# Designing a minibinder against a CdiI immunity protein

Target, a CdiI immunity protein domain-containing protein: MSIYSNIDKYIDYFSNTNREFCIIVSGYPEYEDELYNFIDEVYKSDLLKKDYRPYLESLEDSEELFNIIGTEEIIEYIDMADFETVKALLTYYVRWHRFDDEAWEWVAETGIFFKLLNRIKEIVG

Starting minibinder, 90 residues: GEEEEVYRYYRAVARYYHARRRELPPDSPEIKALERLSVKMPYAFVGFDPESVRRRPRIRARFREAYAEAAPYLPPYGEYNALRFLALLE

Here is the predicted structure of the unmutated complex.
């Protein structure tokens, strides 16, 4: 509910890819409140796809997807992605933080969060 | 288990990469190699499910190539972690 009612706010937030999404304090990123709010709302929503790994693995183009998911080339892929794939990709990028606490900065700076949210809005709107 | 070791590996490599990228030019060979090994690796398949990587020889080859490129720059602890991860892919 709240992520969908707030989607335009988050699209606007991520539209400025030059924004300082976090600063490094004592070797660790401290993100802006708006980014933490976004992540929290994703976790509380039906956009979080718990089985995203086997889902992405099951795709016909999974090996090609593997090659681009950590690069800016994923932006073009998202343009053509269906809703289940978009949810899986969003979940992947949100949970990447567990491996790399600066991952959210990279995802935001490359425009991937912006692209995912716009695609969600296109599909559900 | 294996998933916990994979998490430990990726956290260690990512933290090392970020520490180095703050000290070196972004176009240096060290940063390019570490970036390929850490940020540009597709963590969806490698970081969460080693068995998925084992079933995908092209993904395994890409990881081995990224490791080989980065190996000259890894400290002993980083090399140890990467070698443990490669062993999990067997």
């Amino acid at each position: 509910m709240s992520i969908y009612s707030n989607i335009d706010k988050y699209i606007d937030y991520f539209s400025n890819t030059n924004r300082e999404f976090c600063i490094i304090v004592s070797g660790y990123p401290e993100y802006e409140d708006e980014l933490y709010n976004f992540i929290d709302e994703v976790y509380k929503s039906d956009l979080l796809k718990k089985d995203y790994r086997p889902y992405l693995e099951s795709l016909e183009d999974s090996e090609e997807l593997f090659n681009i998911i950590g690069t800016e080339e994923i932006i073009e892929y998202i343009d053509m992605a269906d809703f289940e794939t978009v949810k899986a990709l969003l979940t992947y990028y949100v949970r990447w933080h567990r491996f790399d606490d600066e991952a959210w900065e990279w995802v935001a700076e490359t425009g991937i969060f912006f692209k995912l949210l716009n695609r969600i809005k296109e599909i559900v709107g | 288990g294996e998933e916990e070791e994979v998490y430990r590996y990726y956290r260690a490599v990512a933290r090392y990469y970020h520490a180095r990228r703050r000290e070196l030019p972004p176009d240096s060979p060290e940063i390019k190699a570490l970036e390929r090994l850490s940020v540009k690796m597709p963590y969806a398949f490698v970081g969460f499910d080693p068995e998925s990587v084992r079933r995908r020889p092209r993904i395994r080859a890409r990881f081995r190539e990224a490791y080989a490129e980065a190996a000259p720059y890894l400290p002993p602890y980083g090399e140890y972690n990467a070698l443990r991860f490669l062993a999990l892919l067997e």

The target's site is mostly helical, with an aromatic surface formed by Phe66, Tyr92, Trp96, Phe99 and Trp106. Its acidic residues include Glu57 and Glu63 in one stretch and Asp100, Glu102, Glu105 and Glu109 in another.

All structures and binding outcomes here come from computation rather than measurement. Every swap is made in the binder, and each mutant is compared with the baseline, the best design up to that point.

1. What happens on changing tyrosine 7 to glutamine and tyrosine 43 to arginine, when Tyr7 in helix 1 rests on target Phe99 and Tyr43 in helix 2 has no stable partner? The mutant ranks higher and becomes the baseline. The binder shifts position, Gln7 still meets Phe99, and Arg43 lies against target Gly70 and Trp96 while its backbone hydrogen-bonds to Tyr92. These added contacts may help, but neither swap can be credited alone.

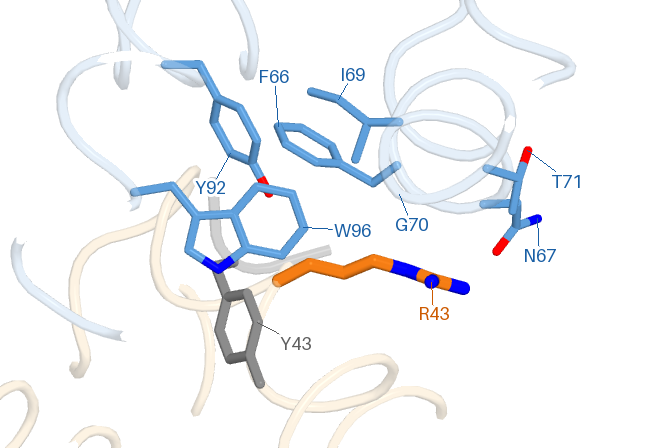
Tyrosine 43 to arginine near target Gly70, Tyr92 and Trp96, with the old side chain gray, the new one orange and target residues blue. Only one of the repeated predictions is pictured each time, with dashes for its possible hydrogen bonds; the text counts only contacts that most of the models share.

2. With Pro42 in helix 2 now lacking steady contact with the target, what does proline 42 to alanine do? Predicted binding is stronger, and the swap is kept. Ala42 sits against target Trp96, and binder Tyr10 gains hydrogen bonds to target Trp96 and Asp100. Proline constrains the backbone, so removing it may let the helix settle more comfortably.

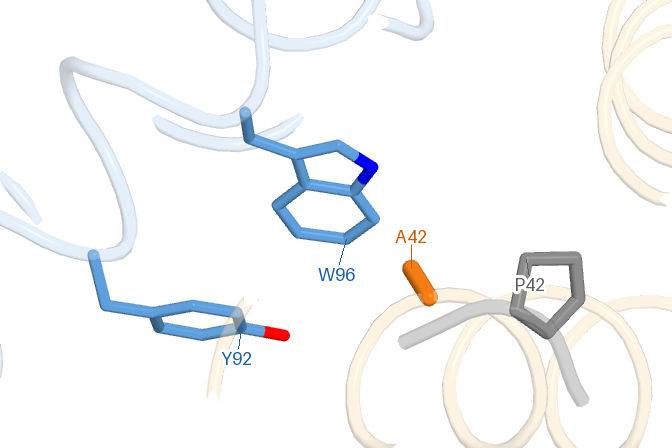
Proline 42 to alanine, with target Tyr92 and Trp96.

3. Phe48 in helix 2 nestles among target Leu56, Glu57, Ser62 and Phe66, so how does phenylalanine 48 to leucine fare? It ranks far lower. Of those partners, Leu48 retains only Glu57 and Phe66. Leucine is still hydrophobic, but probably too small to fill the space the ring occupies.

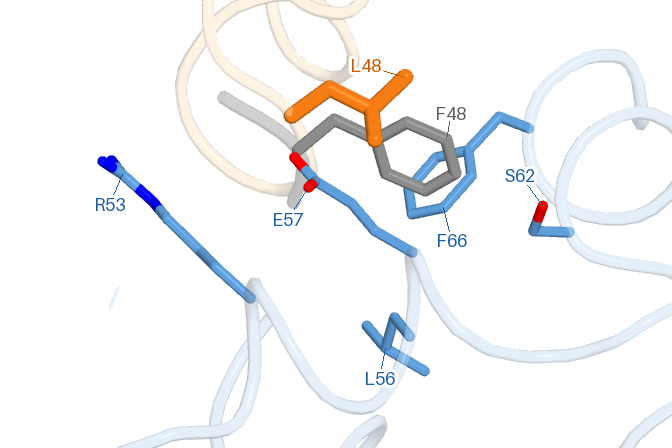
Phenylalanine 48 to leucine, with target Leu56, Glu57, Ser62 and Phe66.

4. What about arginine 43 to glutamate, given that Arg43 now touches target Phe66 and hydrogen-bonds to the backbone of Leu65 and Ile68? Predicted affinity is much lower. Glu43 contacts target Phe66 and Ile69, but the backbone bonds disappear. Carbonyl oxygens need a hydrogen-bond donor, and glutamate's inability to supply one likely explains the drop.

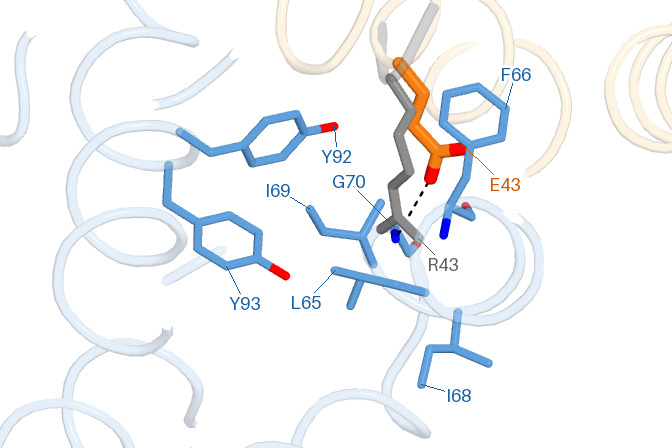
Arginine 43 to glutamate beside target Leu65, Phe66, Ile68 and Ile69.

5. Back at the ring that meets target Leu56, Glu57, Ser62 and Phe66, what follows from phenylalanine 48 to tyrosine? This swap is expected to hurt greatly. Like leucine, Tyr48 holds on to Glu57 and Phe66 but loses Leu56 and Ser62. The added hydroxyl may not fit, suggesting a pocket sensitive to exact shape.

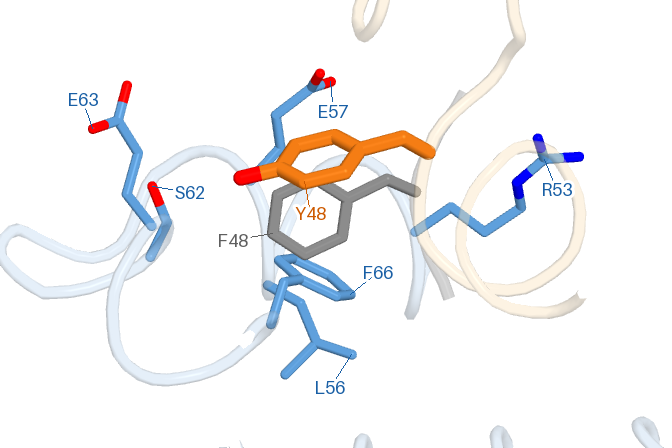
Phenylalanine 48 to tyrosine among target Leu56, Glu57, Ser62 and Phe66.

6. How does glutamate 35 to tyrosine turn out, where Glu35 in helix 2 both leans on target Trp106 and hydrogen-bonds to it? The mutant ranks far lower. It cannot be placed reliably on the target, so its contacts are unknown. A bulky ring may be a poor substitute for a carboxylate that can accept a bond from tryptophan's NH.

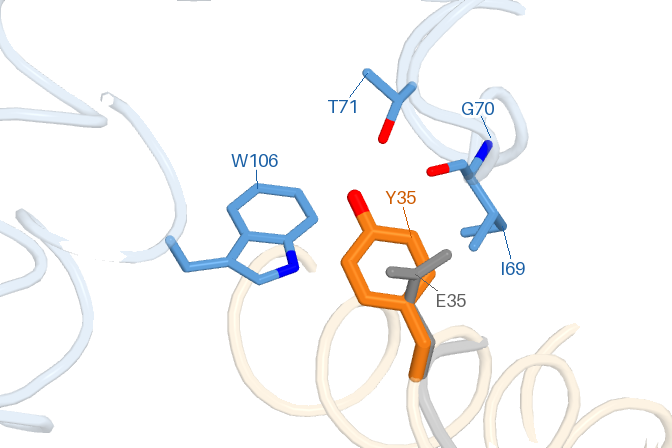
Glutamate 35 to tyrosine, overlaid on the baseline pose near target Ile69 and Trp106.

7. And glutamate 35 to alanine, at the same contact with target Trp106? Predicted binding is much weaker. Ala35 makes no lasting contact with the target. Since both a large and a small replacement do poorly, glutamate's reach and hydrogen bond probably matter.

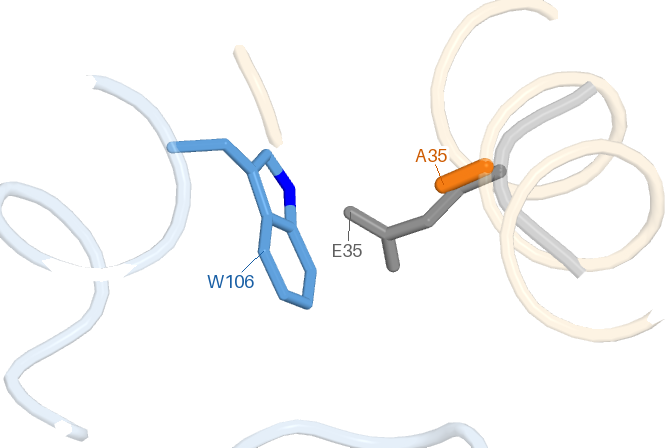
Glutamate 35 to alanine, with target Trp106.

8. In helix 2, Ala44 touches target Phe66, while Val46 meets target Tyr92, Trp96 and Phe99 and bonds through its backbone to Tyr52 and Arg53. What comes of alanine 44 to proline with valine 46 to proline? The pair ranks far lower, and no dependable binding position emerges. Proline lacks a backbone NH and may distort this segment, though either swap could be responsible.

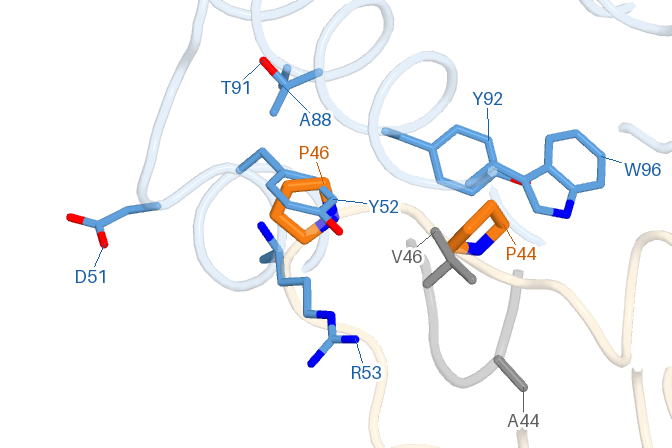
Alanine 44 to proline and valine 46 to proline, laid onto the baseline pose near target Tyr52, Arg53, Tyr92 and Trp96.

9. Val39 in helix 2 contacts target Ile69, Trp96 and Trp106, and Ala44 contacts target Phe66. What is the effect of valine 39 to isoleucine plus alanine 44 to tyrosine? Predicted affinity is far lower. Ile39 keeps the tryptophans and trades Ile69 for target Gly70, while Tyr44 finds no steady partner. Binder Lys40 also leaves target Phe66. Extra bulk may unseat the helix, but the two effects cannot be separated.

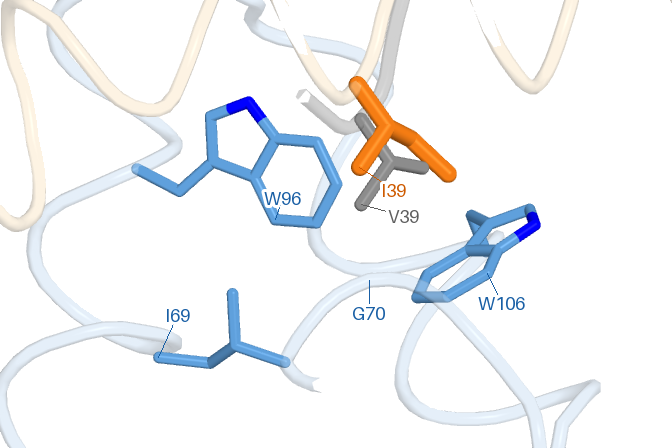
Valine 39 to isoleucine, with target Ile69, Gly70, Trp96 and Trp106.

10. Where Phe45 in helix 2 lies on target Phe99 and bonds through its backbone to target Arg53, what does phenylalanine 45 to arginine bring? It is expected to hurt badly. Arg45 still reaches Phe99, but the bond to Arg53 is gone, and binder Lys40 loses target Phe66 and Asn67. A positive charge may be unwelcome between an aromatic ring and another arginine.

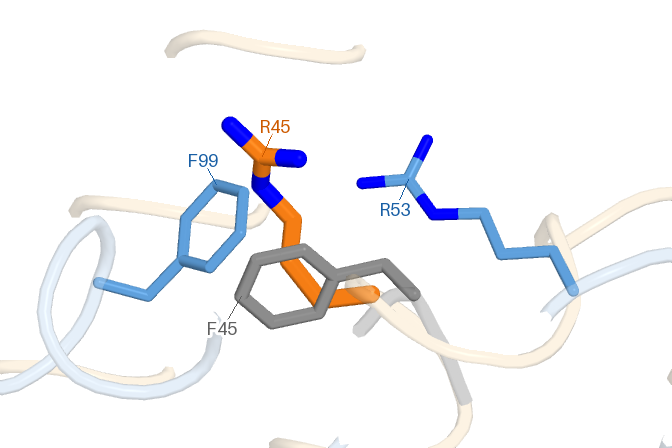
Phenylalanine 45 to arginine beside target Arg53 and Phe99.

11. Binder Arg56, in a loop, hydrogen-bonds to target Ser62 and the backbone of Glu57, so how does arginine 56 to glutamine compare? It ranks far below the baseline. Gln56 has no stable contact, and binder Arg43 loses its bonds to the backbone of target Leu65 and Ile68. Shorter and neutral, glutamine seems less able to engage this acidic stretch.

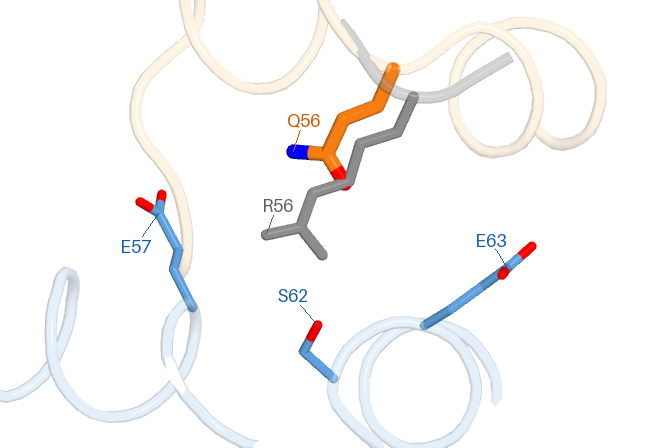
Arginine 56 to glutamine, with target Glu57, Ser62 and Glu63.

12. Arg22 in helix 1 touches target Ile24 and forms salt bridges with Glu102 and Glu105, while the binder's loop residue Asp49 bonds through its backbone to target Glu57. What results from arginine 22 to aspartate with aspartate 49 to phenylalanine? Predicted binding is much weaker, and the binder's placement becomes uncertain. Repulsion between Asp22 and the target glutamates is plausible, although Phe49 may contribute.

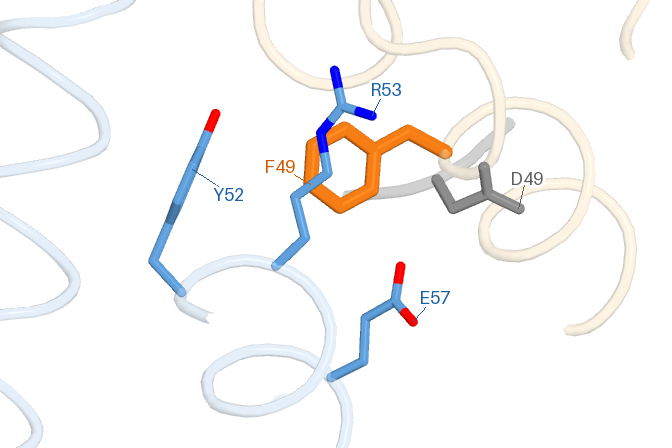
Aspartate 49 to phenylalanine, superimposed on the baseline pose near target Tyr52, Arg53 and Glu57.

13. What does arginine 56 to lysine do at the loop position that bonds to target Glu57 and Ser62? The mutant ranks lower, though by less than the glutamine version. Lys56 only grazes target Ser62 and Glu63. Positive charge may preserve some attraction, but arginine's longer reach and broad hydrogen-bonding tip appear to count too.

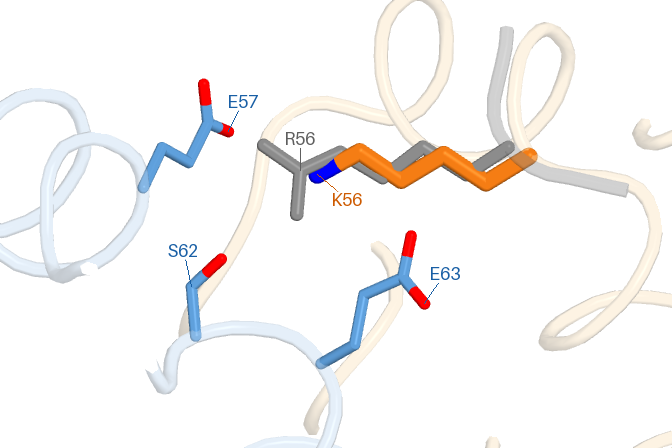
Arginine 56 to lysine near target Glu57, Ser62 and Glu63.

14. Arg22 pairs with target Glu102 and Glu105, and Phe45 engages target Arg53 and Phe99. How do arginine 22 to glutamine and phenylalanine 45 to methionine fare together? They are expected to hurt considerably. The modelled complex is too uncertain to read contacts from. Neutral glutamine cannot form the salt bridges, which offers one explanation, but methionine's share is unknown.

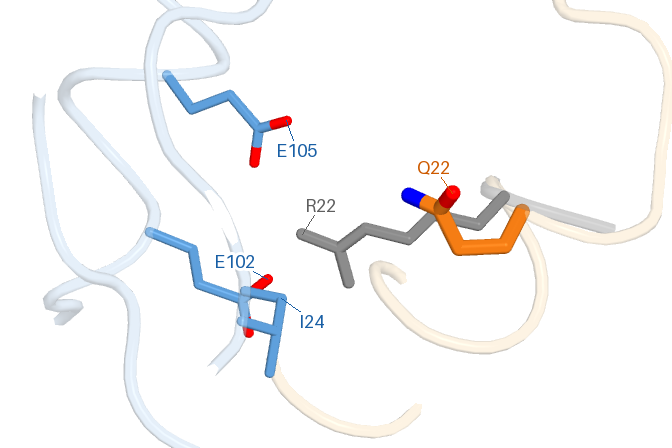
Arginine 22 to glutamine, overlaid on the baseline pose with target Ile24, Glu102 and Glu105.

15. What about arginine 21 to phenylalanine in helix 1, where Arg21 rests against target Trp106 and forms salt bridges with Glu105 and Glu109? Predicted affinity is far lower, with no reliable arrangement of the two proteins. A ring could in principle lie against tryptophan, but that apparently cannot replace the charge pairing.

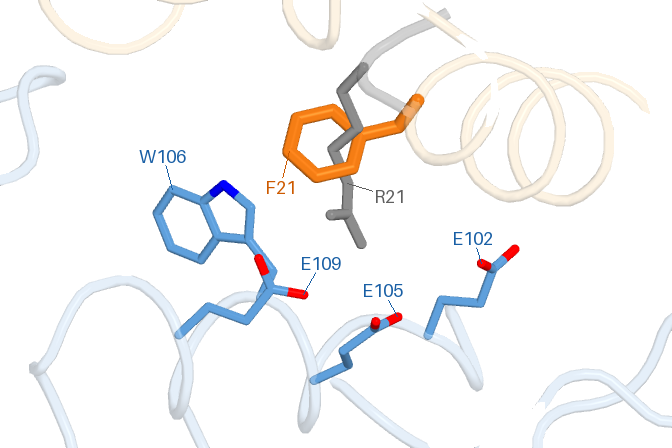
Arginine 21 to phenylalanine, laid onto the baseline pose beside target Glu105, Trp106 and Glu109.

16. With Arg21 bridging to target Glu105 and Glu109 and Ala44 touching target Phe66, what follows from arginine 21 to isoleucine plus alanine 44 to arginine? This mutant ranks much lower and has no well-defined place on the target. Isoleucine cannot make the salt bridges, and arginine may crowd a position suited to something small. Either could account for the result.

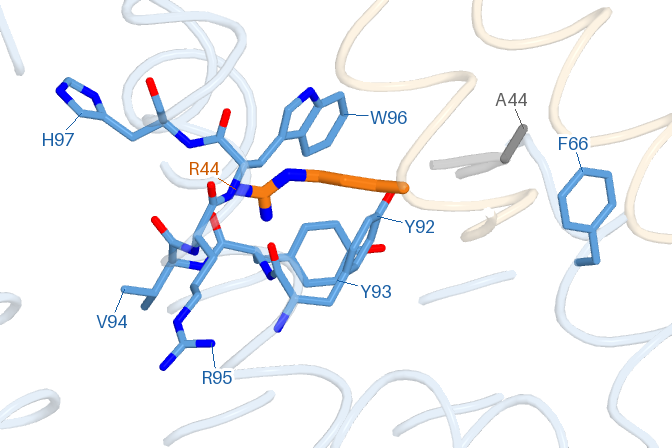
Alanine 44 to arginine, superimposed on the baseline pose near target Phe66, Tyr92 and Trp96.

17. Ser38 in helix 2 has no consistent target partner, so what does serine 38 to methionine change? Predicted binding is stronger, making this the new baseline. Met38 reaches target Trp96, while binder Val39 gives up its contact with that ring. A long, flexible, nonpolar side chain probably covers aromatic surface that serine cannot reach.

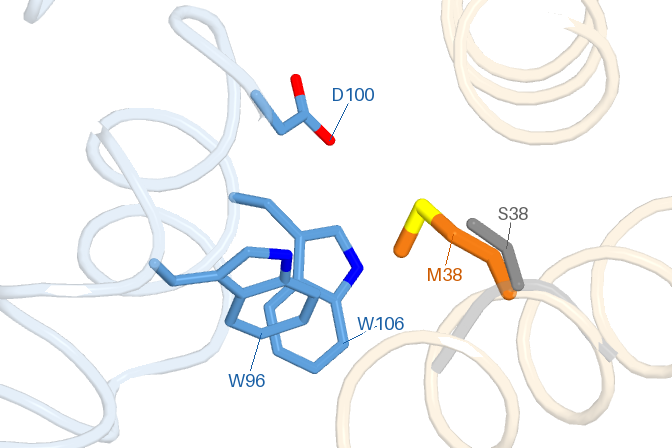
Serine 38 to methionine, with target Trp96, Asp100 and Trp106.

18. Phe45 lies on target Phe99, and the backbones of binder Phe45 and Asp49 bond to target Arg53 and Glu57, respectively. What happens with phenylalanine 45 to valine and aspartate 49 to glycine? The pair is expected to help, and both swaps join the baseline. Val45 keeps the old partners, while Gly49 has none. Binder Ser52 now bonds to target Glu57, and binder Met38 and Val53 gain target Trp106 and Phe66, respectively. Removing an acid near Glu57 or trimming the ring may improve the fit, but neither is tested alone.

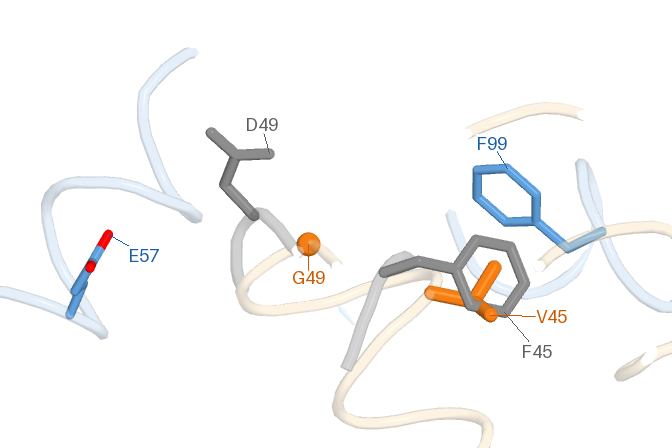
Phenylalanine 45 to valine and aspartate 49 to glycine, with target Glu57 and Phe99.

19. Glu35 still bonds to target Trp106, and the backbone of Gly47 in helix 2 bonds to target Arg53. How does glutamate 35 to alanine combine with glycine 47 to proline? The mutant ranks far lower. Pro47 keeps its bond and adds packing against target Arg53, Leu56 and Tyr92, but Ala35 loses contact and binder Arg11 lets go of target Arg98 and Phe99. Ala35 alone is expected to hurt on an earlier baseline, so it is the likelier cause, leaving proline's own effect unresolved.

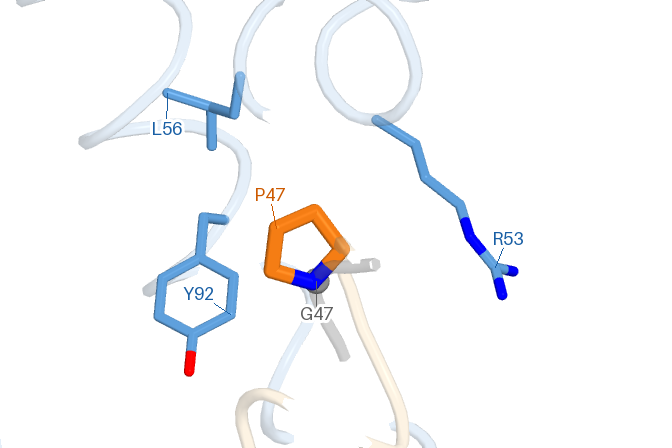
Glycine 47 to proline beside target Arg53, Leu56 and Tyr92.

The best design is mutant 18, which ranks far higher than the start and has a confidently predicted interface. It carries Gln7, Met38, Ala42, Arg43, Val45 and Gly49.

Final sequence: GEEEEVQRYYRAVARYYHARRRELPPDSPEIKALERLMVKMARAVVGFGPESVRRRPRIRARFREAYAEAAPYLPPYGEYNALRFLALLE

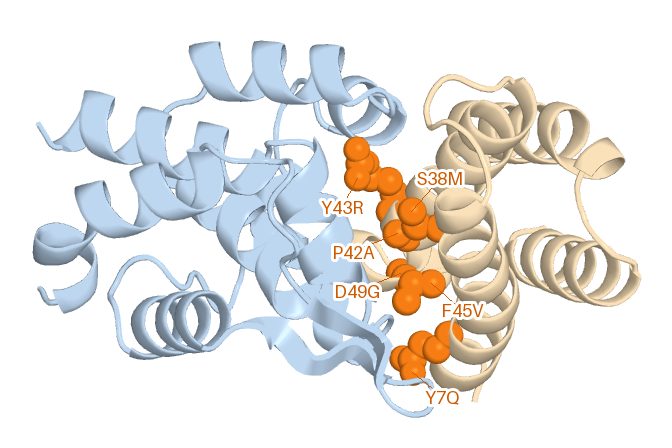
The final complex, with the target pale blue, the binder pale orange and side chains that differ from the start as orange spheres.

The predictions favor a binder whose helix 2 fits closely over the target's aromatic surface. That means nonpolar Met38 and small Ala42 against target Trp96, Val46 among target Tyr92, Trp96 and Phe99, and phenylalanine at 48 beside target Leu56 and Phe66. Position 45 accepts valine, at least alongside Gly49, and keeps its backbone bond to target Arg53.

Around this core, they favor well-matched polar groups. Binder Arg21 and Arg22 face target Glu102, Glu105 and Glu109, although Arg22 is only ever changed alongside another residue. Binder Arg56 ends up paired with target Glu57 and Glu63, binder Arg43 donates to the target backbone at Ile68, and binder Glu35 hydrogen-bonds to target Trp106.

The predictions argue against replacing those arginines or Glu35, putting leucine or tyrosine at 48, or placing arginine at 45. Bulky residues at 44 and prolines at 44 and 46 also look unfavorable, though that evidence comes only from combined swaps.